# Variants of a minibinder against RNA polymerase subunit Rpo4

The target was DNA-directed RNA polymerase subunit Rpo4.

Target sequence: MIGKKIVSQENLSLFELKQVLSERNKEGELSYEQQAAFDYSKKFAKVSPSKGEKLLKDLKAIEGLDDDFITKAIDILPTDLDTAKLIAYRTNPNLDDEKLKKVVELTSKHAK

Starting binder: SPPSLASLGTPRDREDFRLASSLLEAFIDNVFLNGAADIDERAYDDSLRMLRRFFGERRARELEEFVREIRRQ

Predicted structure:
Amino acid sequence: MIGKKIVSQENLSLFELKQVLSERNKEGELSYEQQAAFDYSKKFAKVSPSKGEKLLKDLKAIEGLDDDFITKAIDILPTDLDTAKLIAYRTNPNLDDEKLKKVVELTSKHAK
Amino acid sequence: SPPSLASLGTPRDREDFRLASSLLEAFIDNVFLNGAADIDERAYDDSLRMLRRFFGERRARELEEFVREIRRQ
């Protein structure tokens, strides 16, 4: 149950949450859910909005990756194949190792 | 299955649901991948509150059991 996705493909990555909620906060006070998501995204997003948008574009260019996997890959920035496989287990366990290696090549560049 | 965003009514309710879901998934991913070390207690409390609001008490108890099991390891 908890190991499965709670909501389908409409989730935002942490860098997207940070960007959207930063803009919203300029307009006024955030709700509880907005503030909680904003605070979490500020603390745990691993990429800036500009780097995140580039990584998102590069990952979407890899054929066969679903949005759920891409969102989690950006949030986590796997540096090895085993971590990428754990992410795939929660999203699409049928992703082959060659695709996961391409993902790791892209995400590891930002994992600094 | 989880409720669809269209079933929540106002655009604000749908946005709050999407934000809550995004935070919940990120929190659960972190616990799943990294275990119980350095669980952010505020994020855990927020996740439980959001689960209760949007998915009910049973789902919140499932998260509590998941975290409890991870902490035993």

All structures and effects described here are predictions from a structural model, plausible but never checked by experiment.

## Step 1

Changing proline 2 to methionine and aspartate 16 to asparagine left computed binding about level. Met2 only grazed the target's Ser8. Asn16 removed a negative charge near the target's Glu33 but gave up a hydrogen bond to its Ser31, so gain and loss may have cancelled. The starting design remained the template for further edits.

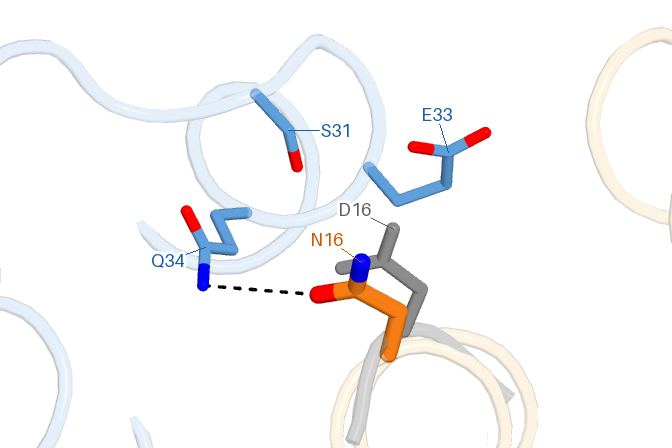
Aspartate 16 to asparagine, with the old side chain gray, the new one orange and target Ser31, Glu33 and Gln34 blue. Dashes in these pictures mark polar contacts in a single prediction; a bond that most other predictions lack is treated as absent in the text.

## Step 2

Leucine 24 to phenylalanine, together with aspartate 40 to glutamate, was strongly disfavored by the calculation. Asp40 had formed a salt bridge with the target's Lys43 and rested against its Phe44, while Leu24 had no consistent partner. The variant could not be placed reliably, so its contacts could not show which edit was responsible.

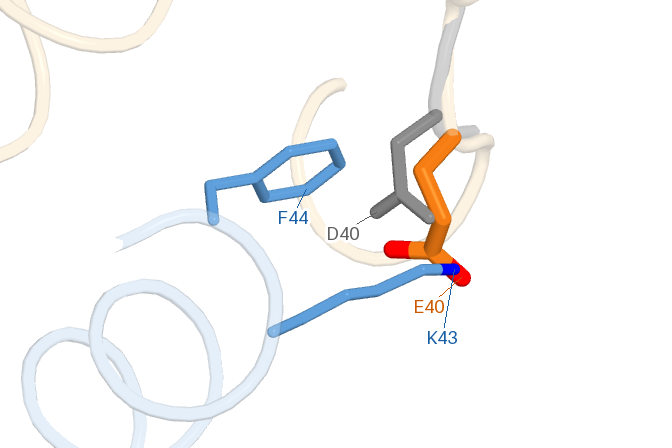
Aspartate 40 to glutamate, beside target Lys43 and Phe44.

## Step 3

The predicted effect of arginine 53 to proline was sharply negative. The salt bridge to the target's Glu33 disappeared, and the binder shifted, losing contacts with target Leu17, Tyr32 and Leu86. Proline lacks the backbone hydrogen a helix needs, so it probably distorted the second helix as well.

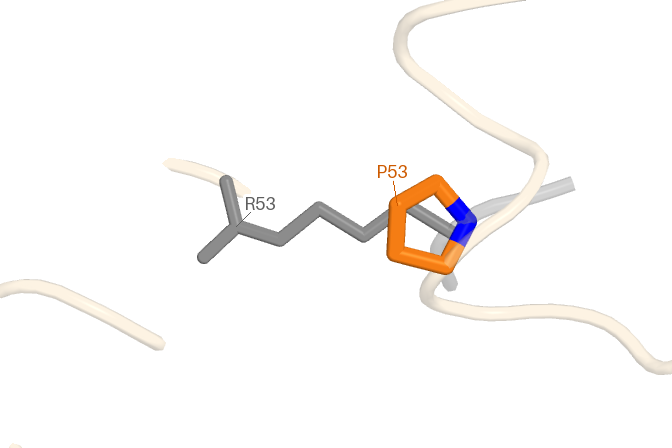
Arginine 53 to proline, with the old binder laid onto the new pose.

## Step 4

With phenylalanine 27 changed to tryptophan, the modelled interaction got weaker. The larger ring on the first helix reached the target's Tyr40, which phenylalanine had only brushed, while the binder's Arg53 stopped packing against target Glu33. The added bulk may have disturbed the fit elsewhere.

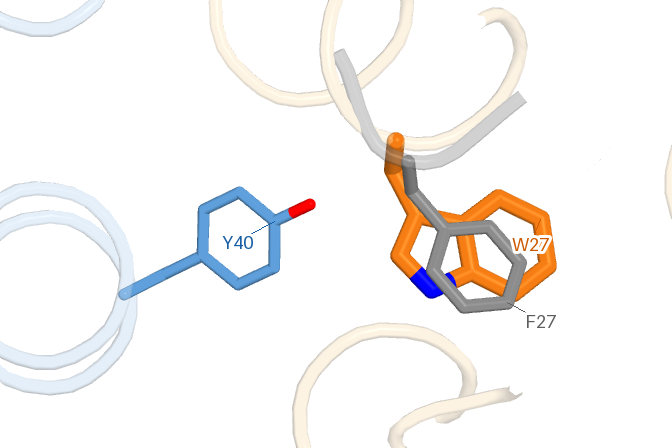
Phenylalanine 27 to tryptophan, next to target Tyr40.

## Step 5

Arginine 49 to glutamate and phenylalanine 55 to isoleucine brought computed binding down. Both second-helix positions lost touch with the target: Arg49 had lain against its Tyr32, and Phe55 had just reached its Val7. The binder also shifted, and the cost could not be divided between the edits.

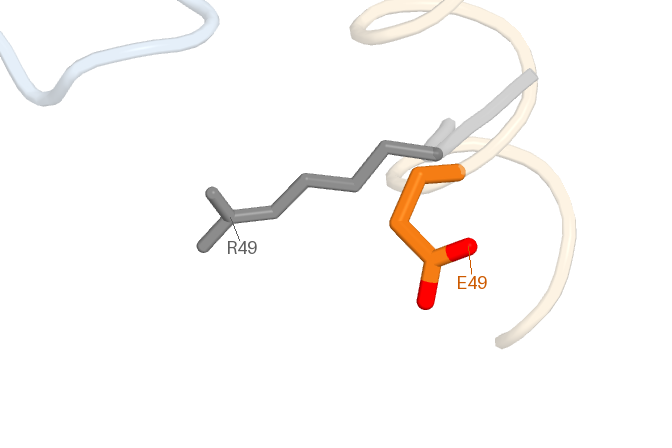
Arginine 49 to glutamate, with the old binder superimposed on the new pose.

## Step 6

Leucine 19 to isoleucine was favored by the calculation. This first-helix residue kept its contact with the target's Gln34 and exchanged target Leu21 for Leu17. Isoleucine is the same size but branches nearer the backbone, a shape that apparently suited this nonpolar patch. The variant became the template.

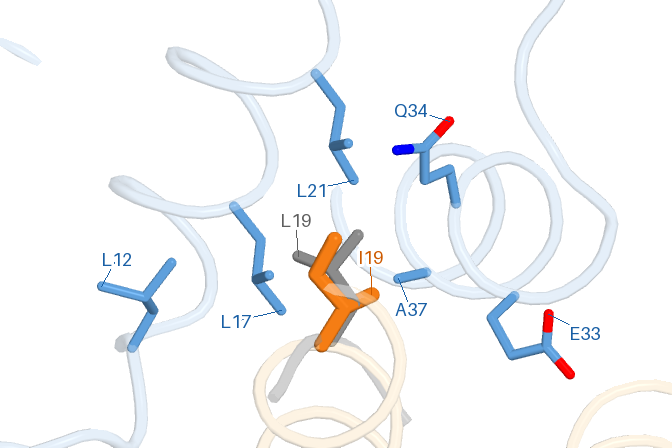
Leucine 19 to isoleucine, among target residues including Leu17, Leu21 and Gln34.

## Step 7

Leucine 33 to aspartate, paired with arginine 49 to serine, made the modelled interaction far weaker, and no dependable binding arrangement emerged. Leu33 had covered the target's Ile76 and Leu86, and Arg49 its Tyr32. A charge facing two hydrocarbon side chains was a likely problem, though shortening residue 49 could also have contributed.

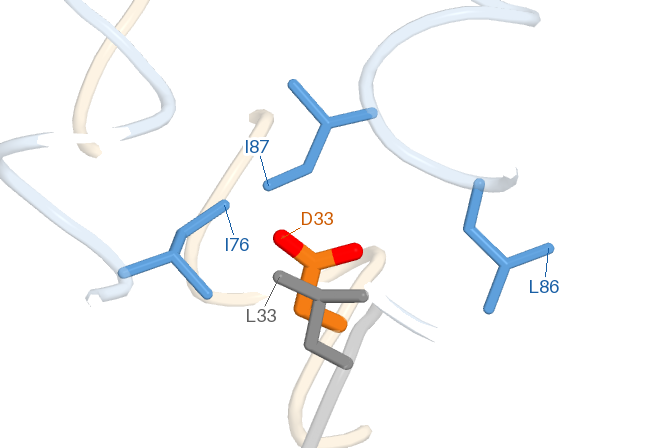
Leucine 33 to aspartate, near target Ile76, Leu86 and Ile87.

## Step 8

After phenylalanine 32 to arginine and aspartate 46 to alanine, computed binding went up. Phe32 had touched the target's Leu86, Tyr89 and Arg90; Arg32 kept only the like-charged Arg90, which hardly explained a gain. Ala46 lost a hydrogen bond to target Tyr32 and settled against target Glu33, where removing an acid may have helped. The binder's Asp16 also gained a salt bridge to target Arg24. Neither edit was tested alone, and both entered the template.

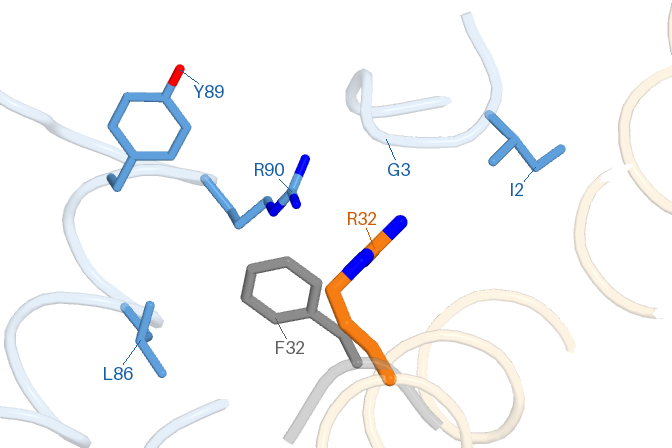
Phenylalanine 32 to arginine, with target residues including Leu86, Tyr89 and Arg90.

## Step 9

Glutamate 15 to tryptophan with leucine 63 to valine had a negative predicted effect. Trp15 spread over the target's Leu21, Arg24 and Gln34, but the binder's Arg12 and Asp16 lost their hold on that arginine, perhaps displaced by the ring. On the third helix, the shorter Val63 scarcely reached target Ile2. Either loss could have mattered.

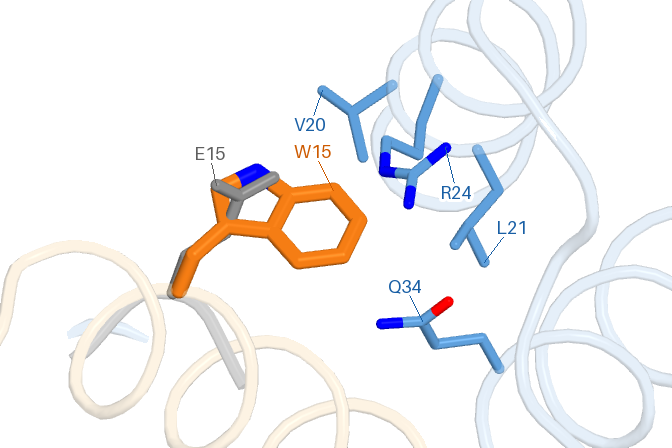
Glutamate 15 to tryptophan, by target Val20, Leu21, Arg24 and Gln34.

## Step 10

The variant carrying phenylalanine 17 to arginine and leucine 24 to isoleucine was expected to be a stronger binder. The old side chains had touched the target's Val7 and Ile6, respectively, and neither replacement made a lasting contact. The benefit may have been indirect, since binder Glu15 and Ile19 now met target Val20, and binder Met50 met target Glu33. The pair was carried into the template.

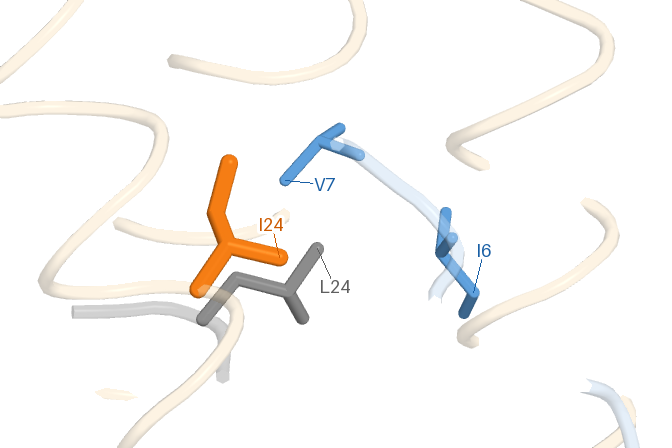
Leucine 24 to isoleucine, shown with target Ile6 and Val7.

## Step 11

Leucine 8 to serine and arginine 32 to leucine were neutral in the calculation. Loop position 8 engaged nothing on the target in either form. Leu32 gave up a hydrogen bond to the backbone of target Ile2 but still leaned on target Arg90, which gained salt bridges to the binder's Glu25 and Asp29, possibly in compensation. The template stayed as it was.

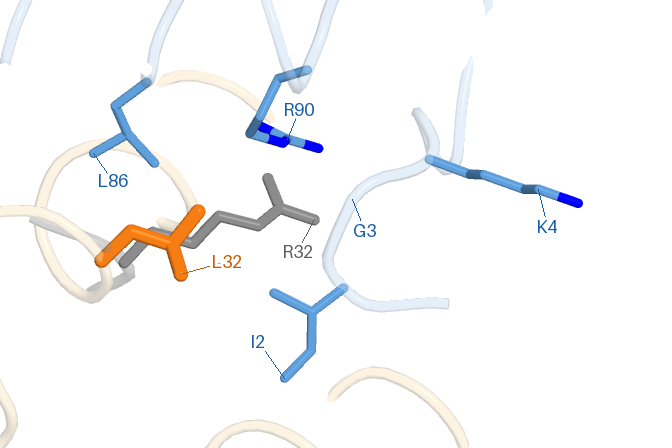
Arginine 32 to leucine, with target residues including Ile2 and Arg90.

## Step 12

Glutamate 25 to valine made little difference to computed binding. Glu25 had touched the target's Lys5, hydrogen-bonded to its Ile6 backbone and paired with its Lys72, whereas valine only skimmed target Asn11 and Lys72. Those polar bonds may have been worth little more than the cost of stripping water from the glutamate.

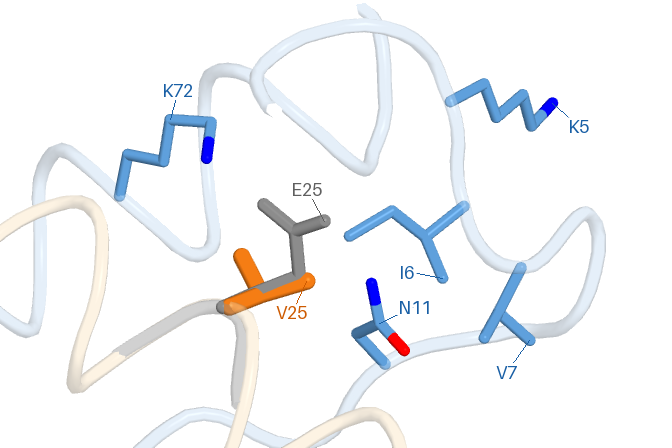
Glutamate 25 to valine, near target Lys5, Ile6, Val7, Asn11 and Lys72.

## Step 13

With leucine 51 changed to methionine, the modelled interaction held steady. The longer side chain reached from the second helix to sit against the target's Ile6, while binder Arg42 stopped packing against target Asp39. The exchange brought no evident net benefit.

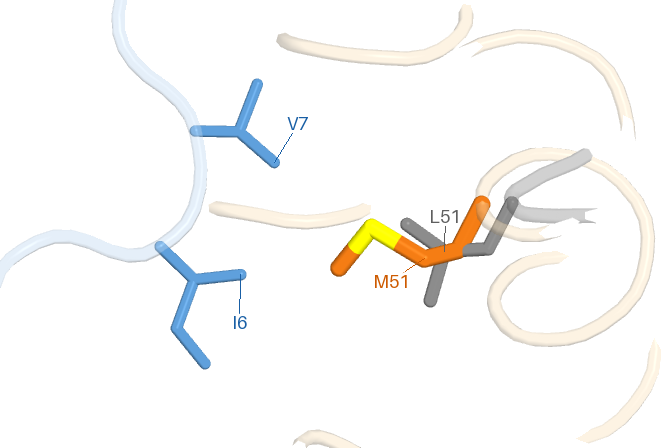
Leucine 51 to methionine, beside target Ile6 and Val7.

## Step 14

The predicted effect of arginine 32 to glutamate was negligible. Reversing the charge created a salt bridge with the target's Arg90 but sacrificed the hydrogen bond to its Ile2 backbone. Arginine, leucine and glutamate had now fared alike here, suggesting that charge mattered little.

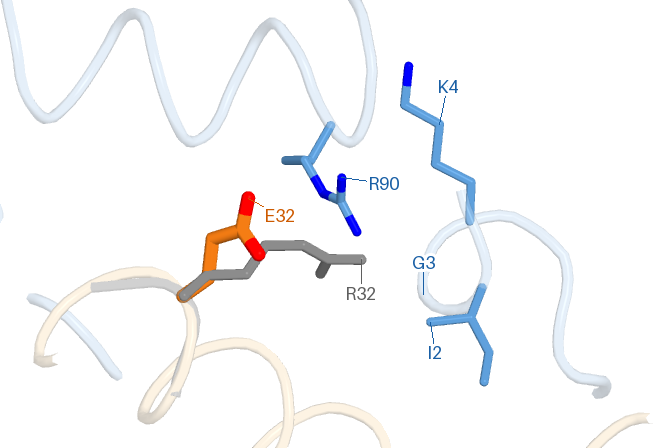
Arginine 32 to glutamate, with target Ile2, Gly3, Lys4 and Arg90.

## Step 15

Arginine 32 to glutamate, this time with leucine 63 to phenylalanine, was neither favored nor disfavored by the calculation. Glu32 again paired with the target's Arg90. Position 63 made no stable target contact with either side chain, consistent with its having little influence here.

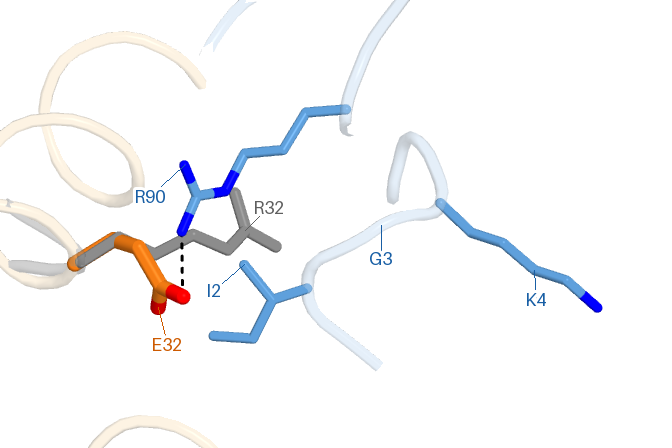
Arginine 32 to glutamate in the double variant, near target Ile2, Gly3, Lys4 and Arg90.

## Step 16

Aspartate 40 to isoleucine left computed binding essentially unchanged. This loop residue traded its salt bridge with the target's Lys43 for nonpolar contact across target Tyr40, Lys43 and Phe44. That surface offered both a charge and aromatic rings, and seemed to accept either kind of contact.

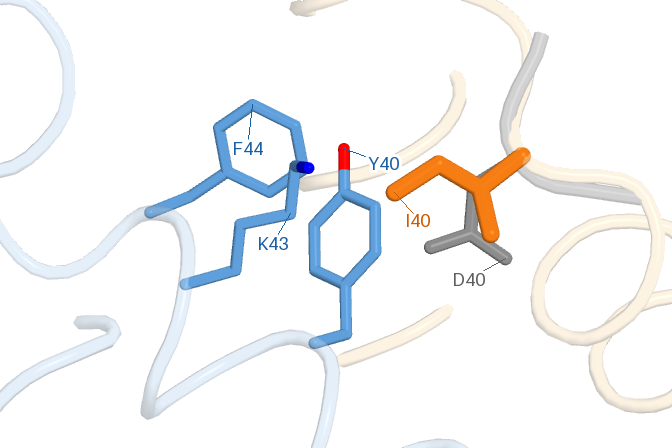
Aspartate 40 to isoleucine, alongside target Tyr40, Lys43 and Phe44.

## Step 17

Alanine 26 to phenylalanine with arginine 49 to tryptophan sent computed binding steeply down. Ala26 had touched only the target's Leu14; the ring also met its Tyr40, Phe44 and Asp75, probably crowding a tight space. Trp49 kept arginine's partners, target Tyr32 and Glu33, but binder Asp45 lost its hydrogen bond to that tyrosine. Either edit might have been responsible.

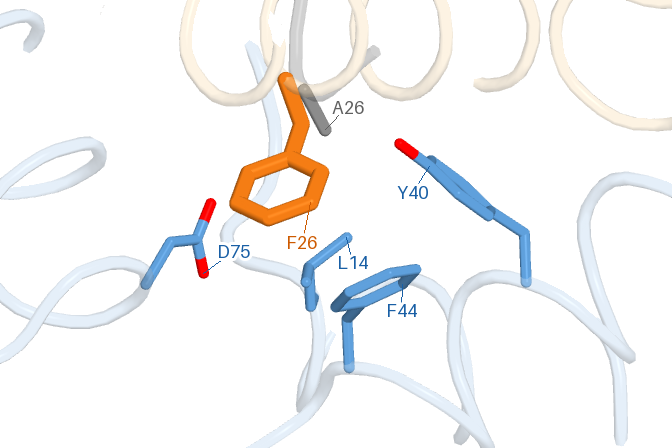
Alanine 26 to phenylalanine, among target Leu14, Tyr40, Phe44 and Asp75.

## Step 18

Serine 22 to alanine and leucine 33 to phenylalanine gave a variant expected to bind about as well as the template. Ala22 stayed against the target's Leu12 and Leu17 but lost the hydrogen bond to the Leu12 backbone, and binder Arg18 and Ser21 lost hydrogen bonds too. Phe33 extended beyond target Ile76 to Leu86 and Ile87, which may have offset those losses.

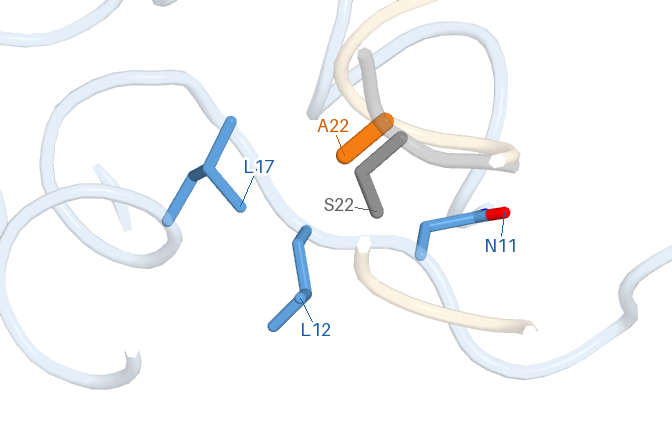
Serine 22 to alanine, by target Asn11, Leu12 and Leu17.

## Step 19

With isoleucine 19 changed to tryptophan and serine 22 to asparagine, the modelled interaction got much weaker. Trp19 added contacts with the target's Arg24 and Gln34, and Asn22 added a hydrogen bond to its Glu10 backbone while leaving its Leu17. The binder's Arg18 lost its own bond to that backbone and its contact with target Leu12. Two enlarged side chains a helical turn apart plausibly displaced their neighbors.

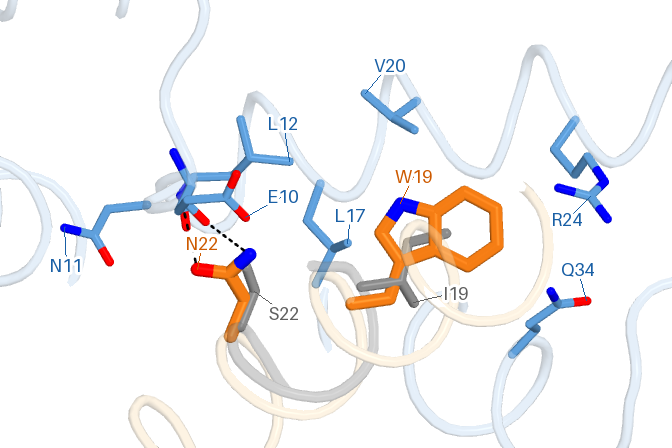
Isoleucine 19 to tryptophan and serine 22 to asparagine, with target residues including Glu10, Leu12, Leu17 and Arg24.

## The best design and what the predictions favored

The best design was the template from step 10, expected to be a far stronger binder than the start. It carried phenylalanine 17 to arginine, leucine 19 to isoleucine, leucine 24 to isoleucine, phenylalanine 32 to arginine and aspartate 46 to alanine.

Final binder: SPPSLASLGTPRDREDRRIASSLIEAFIDNVRLNGAADIDERAYDASLRMLRRFFGERRARELEEFVREIRRQ

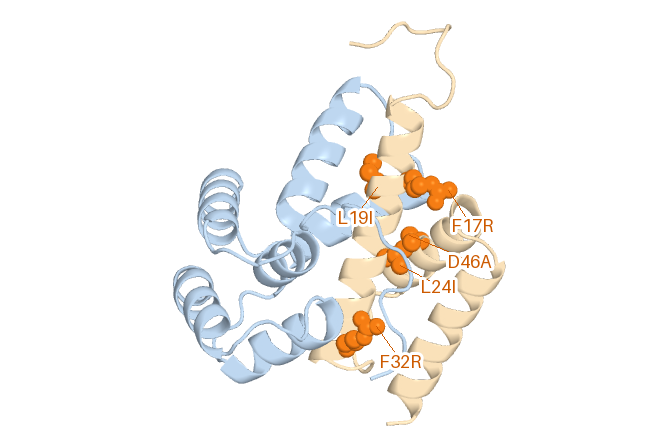
The final complex, with the target pale blue, the binder pale orange and side chains differing from the start as orange spheres.

The binder's first helix carried most of the modelled interface. The predictions favored isoleucine at position 19 against the target's Leu17, Val20 and Leu21, small side chains at 22 and 26, and a hydrophobic one at 33 against target Ile76. Around these, the binder's Glu15 and Asp16 paired with target Arg24, and its Asp29 with target Lys72. The second helix covered target Tyr32 and Glu33 with Ala46, Arg49 and Met50. Every replacement of Arg49 was disfavored, though each came with another edit.

Binder positions 25, 32 and 40 each tolerated a charged or a nonpolar residue. The predictions argued against proline at 53 and tryptophan at 27 and, less certainly because the edits were paired, against large rings at 15, 19, 24 or 26 and an acid at 33. On this target, a compact fit seemed to count for more than additional contacts.